Client: The target is a HIT domain-containing protein from Actinomycetes: MMGDTQFLPGYCVLLVDEPGVGSLSELPRGKRLGFLGDMDRLGEAVERACRRVESGFRRVNLEILGNTDPFLHAHVWPRYDWEPEGLVGRPVWLYPPERWSDPEFALGPRHDVLRAAVGEELDRLA

The starting minibinder is: RVFVLFGPFPSFLSSGEYSFFLKVLRRAAEYLREQGSPYVTANGIILVSASELARLAEEALREMEEEGEDSEEDRELRAALRRFLRRYFNQ

Co-folded model of the target and the binder:
Amino acid sequence: MMGDTQFLPGYCVLLVDEPGVGSLSELPRGKRLGFLGDMDRLGEAVERACRRVESGFRRVNLEILGNTDPFLHAHVWPRYDWEPEGLVGRPVWLYPPERWSDPEFALGPRHDVLRAAVGEELDRLA
Amino acid sequence: RVFVLFGPFPSFLSSGEYSFFLKVLRRAAEYLREQGSPYVTANGIILVSASELARLAEEALREMEEEGEDSEEDRELRAALRRFLRRYFNQ
């Protein structure tokens, strides 16, 4: 079961409208570099939004994986100083599995300001 | 074209489900732009969750059924939307 979660507020996933593409290198080089540029822009937008809206913003982690879901996508994970001591320095995927479905961190109206801020920063960087 | 989910990547059972999900994203972006949604950027990037997309797909299915269109393409799209909705609402 997967719910919509923001346990690290500002978490976004970048997709490309290329359903048959499983990895970055399957794209022609021009589209490949375009995707990396879009990932860079989204990462900067998330960083600017989170730094403005959330306390304790630390940095963005950018990841292109695909081991479980073999379709090209990129994760943009905001990281924060308030994360638990044993987790703040580790990859986000080492968080306990329960965090991903914890209703305390589910997407809700309290995230509307941050989501709007990400959109605003994407517009500024366009 | 790129899309942004505000939240996690859904688990898909097949490449067919993923292909359909991308078609839903394209239509959702068009719909949200037409409605003046705060969750679509000026250059057409949407910031929606997978659950919000599932609800948009349900609305699209209802509209297609009310219009009564019978082309083979329309029937196939409606069937695909029903499979998508079962995947994301009946779990």

Consultant: All structures and outcomes here are model predictions, and none has been tested experimentally.

Client: Does V2M+F9E confer improved recognition of the target?

Consultant: Yes, predicted recognition improves, and this becomes the reference. In a binder loop, methionine keeps valine's contacts with target L14 and D38 and also reaches R41 and L122. E9 gives up phenylalanine's packing on target V13 and L15 but hydrogen-bonds to H73, despite the like charge of nearby D69. Either replacement could account for the gain.

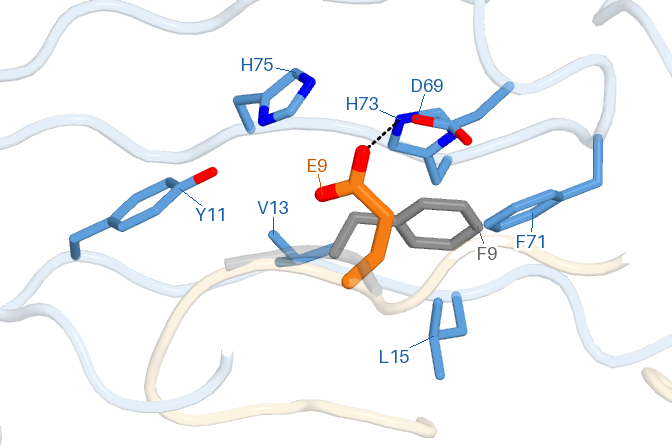
F9E near target D69, F71 and H73, with the old side chain gray, the new one orange and target residues blue. Dashes in these pictures mark polar contacts in a single prediction; the text follows the consensus of the predictions, so the two can differ.

Client: Pick the right word for the P8S variant's predicted binding: stronger or weaker?

Consultant: Weaker. The loop proline rests against target G3, T5 and Y11. Serine makes a backbone hydrogen bond to G3 but loses the other contacts, suggesting that the ring's packing or rigidity matters more.

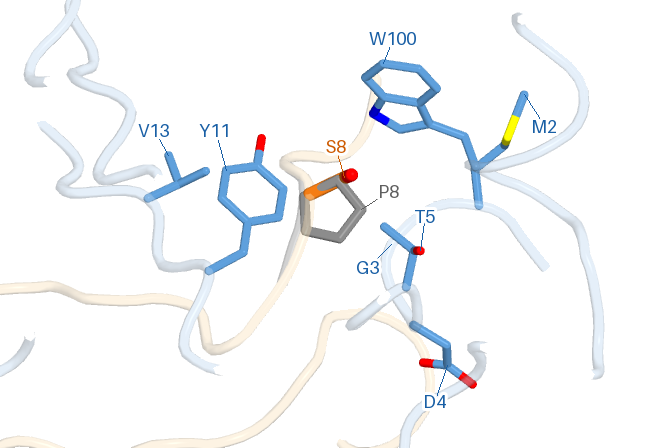
P8S with target G3, T5 and Y11.

Client: For binding to the target, is M2E+P8Y an upgrade or a downgrade?

Consultant: A large predicted downgrade. E2 loses methionine's packing on target L14, R41 and L122 and puts a negative charge beside D38. Y8 only grazes the surface that proline fitted against. Both look unfavorable, but their effects cannot be separated.

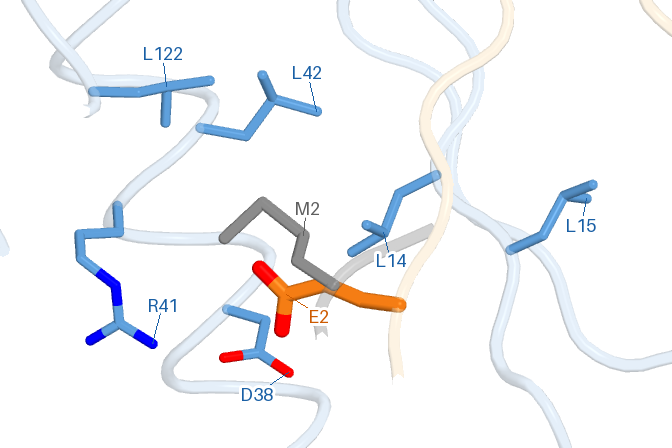
M2E with target L14, D38, R41 and L122.

Client: Does F3E improve recognition?

Consultant: No; predicted recognition is essentially unaffected, so the reference stays. Both residues in this binder strand make a backbone hydrogen bond to target L15 and lie against D17. The position seems to work mainly through its backbone.

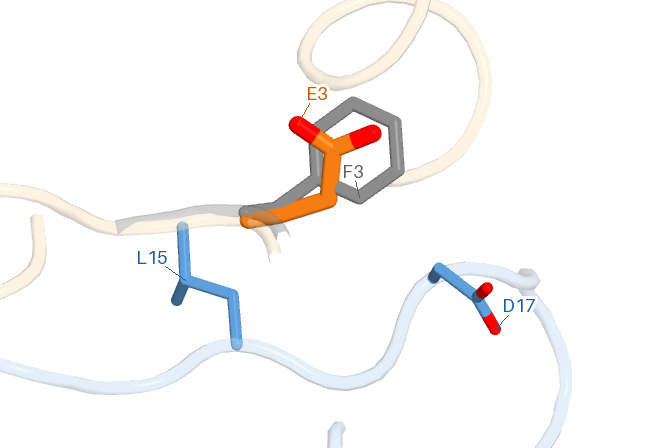
F3E with target L15 and D17.

Client: Is the N43S variant's binding stronger or weaker?

Consultant: Stronger, by prediction, and N43S joins the reference. The loop asparagine brushes target D123 and A126, while serine brushes only D123. No new contact explains the improvement; the smaller side chain may simply suit the loop.

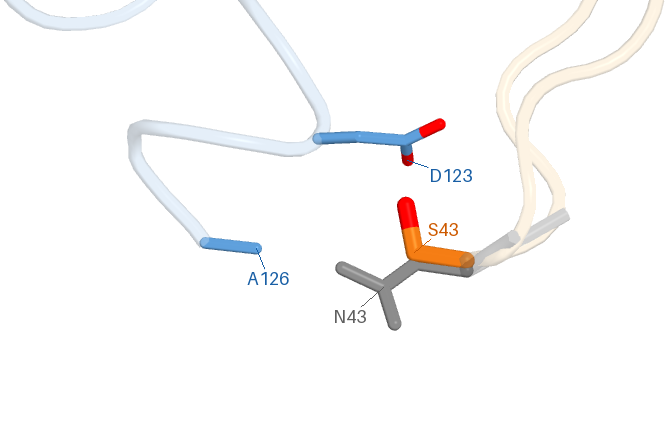
N43S with target D123 and A126.

Client: Is L13Y an upgrade or a downgrade?

Consultant: A predicted downgrade. Leucine in this loop lightly touches target P70 and F71, and tyrosine only F71, so the added bulk buys no packing. Elsewhere, binder T41 leaves target L122 and new polar contacts form, leaving the cause unclear.

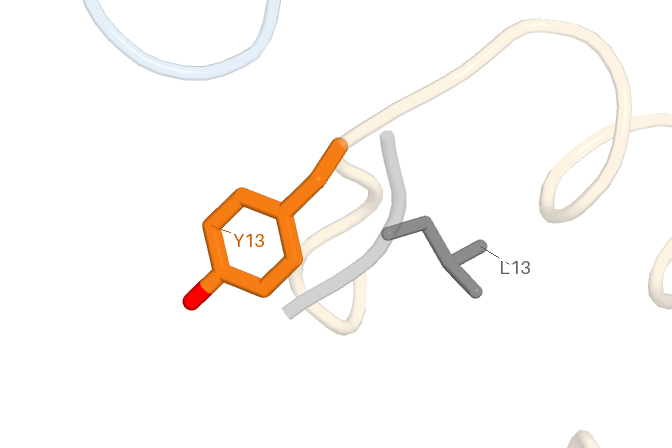
L13Y, with the old binder overlaid on the new pose and no target residue near enough to draw.

Client: Does S15K give better recognition?

Consultant: No, predicted recognition worsens. Serine in the binder's first helix sits against target P70, whereas lysine contacts G20 instead and gains no salt bridge. Binder L22 also loses target E18. A long, charged side chain appears to fit this spot poorly.

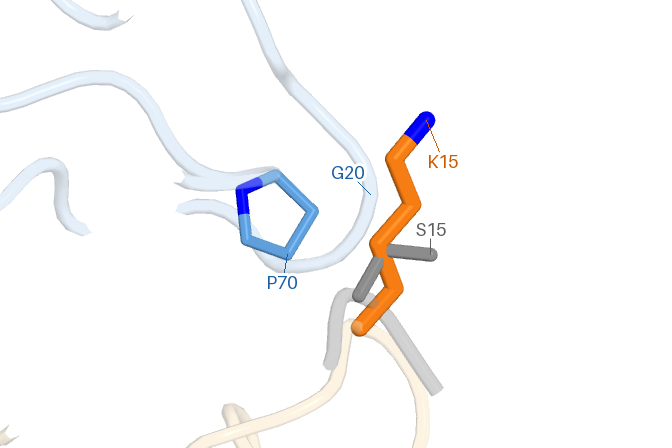
S15K with target G20 and P70.

Client: Stronger or weaker for S19D?

Consultant: Weaker in the prediction. Both residues lie against target P19 from the same helix, but binder L22 now loses target D17. The added negative charge may be unwelcome near the target's acidic D17 and E18, though no direct repulsion is evident.

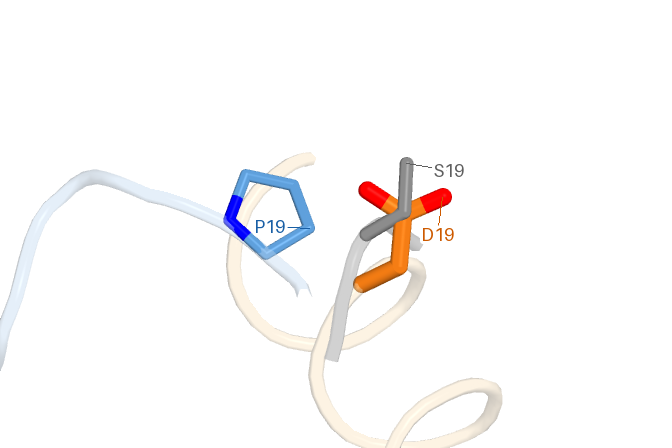
S19D with target P19.

Client: Would Y18G+V48I be an upgrade or a downgrade?

Consultant: A predicted downgrade. Binder Y18 extends from the first helix to pack against target V16, E18 and F71 and hydrogen-bond to the V16 backbone. Glycine retains only a faint touch on F71. Loop position 48 skims target R115 with either residue. Losing tyrosine is the likelier cause, although this pair cannot establish that.

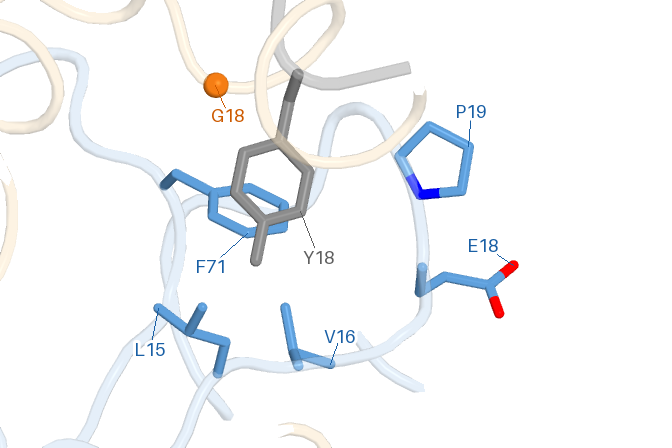
Y18G with target V16, E18 and F71.

Client: Does Y18R improve recognition?

Consultant: No, predicted recognition worsens greatly. Arginine still reaches target F71 but loses the packing on V16 and E18 and the backbone hydrogen bond. As a lone replacement, it is better evidence that this site favors tyrosine's ring and hydroxyl.

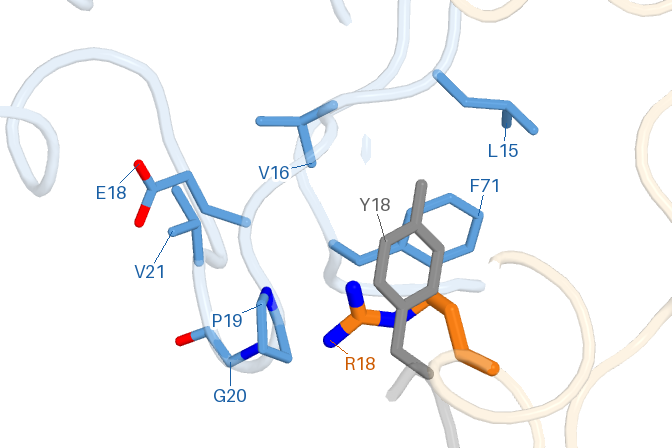
Y18R with target V16, E18 and F71.

Client: Which word fits S15V, stronger or weaker?

Consultant: Weaker, as modelled. Valine contacts target P19 and G20 in place of P70, and binder L22 loses target E18. Lysine also gave up P70 and cost L22 that contact, so small serine probably lets the helix sit better.

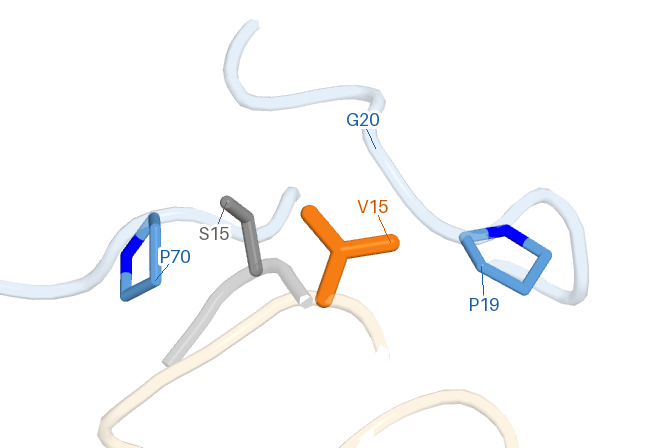
S15V with target P19, G20 and P70.

Client: Is F3L+F21L an upgrade or a downgrade?

Consultant: A large predicted downgrade. L3 preserves the backbone bond to target L15 and the contact with D17. In the first helix, however, F21 packs against target L15, while leucine makes no lasting contact with the target. Since position 3 tolerated glutamate, F21L is the stronger suspect, though it is not isolated here.

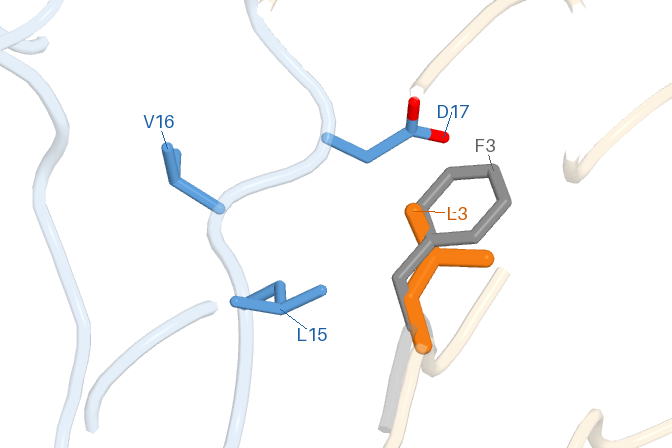
F3L with target L15, V16 and D17.

Client: Does R26K confer better recognition?

Consultant: No, predicted recognition worsens. In the reference, this helical arginine hardly touches target D17. Lysine forms a salt bridge with it, while binder L22 loses target E18. The bridge may be worth little: R26 forms it in several other variants that also fare worse.

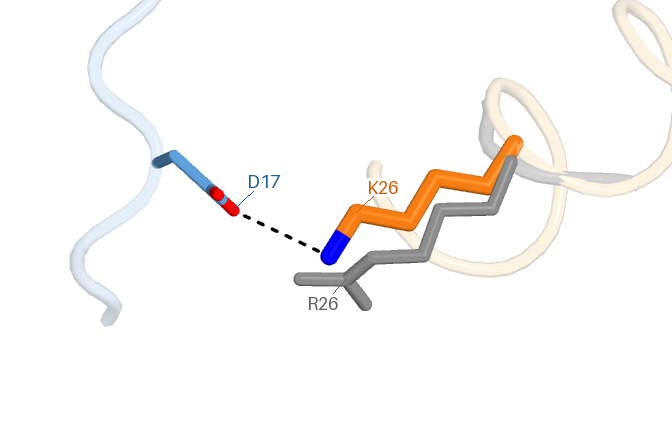
R26K with target D17.

Client: Is binding stronger or weaker with M2N?

Consultant: Neither; it is predicted to be about equal, and the reference keeps methionine. Asparagine trades packing on target L14, D38 and R41 for hydrogen bonds to D38 and the D17 backbone. Neutral polar contacts can apparently substitute for hydrophobic ones here.

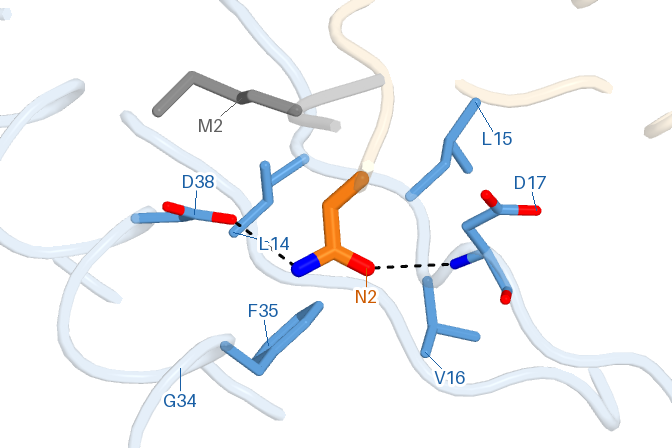
M2N with target L14, D17 and D38.

Client: Is F21Y an upgrade or a downgrade?

Consultant: A large predicted downgrade. With just a hydroxyl added, packing against target L15 fades to a graze. Binder P8 also loses target G3, and binder S19 loses target P19. The site probably has little room for a polar tip, and both replacements at 21 point to a close hydrophobic fit.

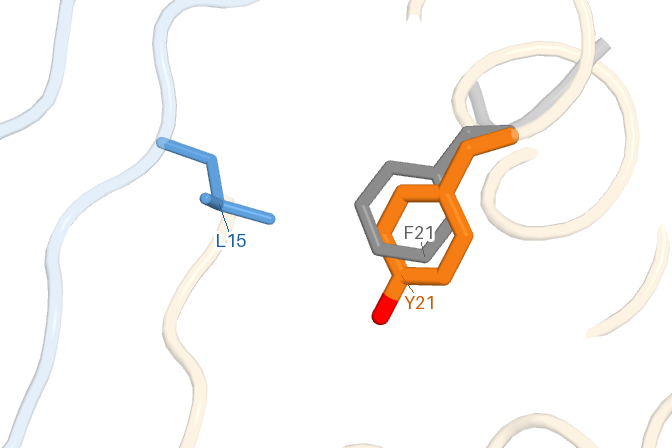
F21Y with target L15.

Client: Does A50M improve recognition?

Consultant: Yes, predicted recognition improves, and A50M enters the reference. In the binder's second helix, alanine grazes target G3, and methionine grazes G3 and D4. Elsewhere, binder M2 shifts from target R41 to the hydrophobic L42. These small changes do not clearly explain the gain.

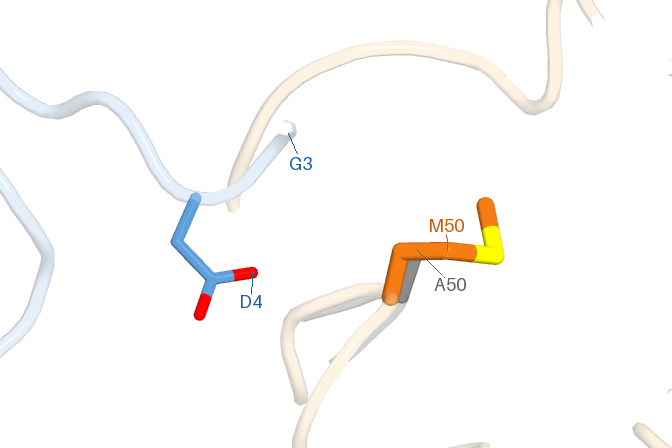
A50M with target G3 and D4.

Client: Which design comes out best overall?

Consultant: V2M+F9E+N43S+A50M, predicted to be far better than the start, with a confidently modelled interface: RMFVLFGPEPSFLSSGEYSFFLKVLRRAAEYLREQGSPYVTASGIILVSMSELARLAEEALREMEEEGEDSEEDRELRAALRRFLRRYFNQ

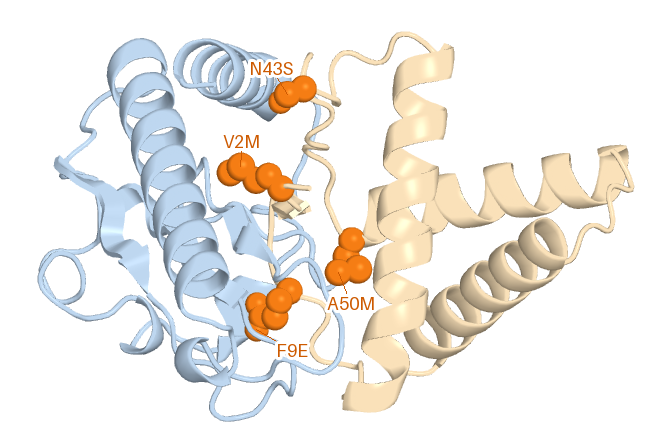
The final complex, with the target pale blue, the binder pale orange and side chains that differ from the start as orange spheres.

Client: What does this target want from a binder?

Consultant: The predictions favor a binder strand whose backbone, at positions 3, 5 and 7, pairs with target L15, V13 and Y11. Hydrophobic V4, L5 and F6 pack along it, although they were never varied. Position 3 tolerates glutamate, position 2 takes methionine or asparagine, and position 8 favors proline. E9 is accommodated beside target H73, with its own contribution unresolved.

In the first helix, the predictions favor phenylalanine at 21 against target L15, tyrosine at 18 against V16, E18 and F71, and small, neutral serines at 15 and 19. Leucine at 13 and arginine at 26 are worth keeping. Serine at 43 and methionine at 50 help for unclear reasons. Other modelled contacts, untested by replacement, include binder Y39, L47 and E52 around target R115, and binder S49 and S51 on target D4.

The predictions argue against replacing the aromatics at 18 and 21, enlarging position 15, or putting an acid at 19 and possibly at 2. They also warn against counting a new hydrogen bond or salt bridge as progress when it comes at the cost of existing packing.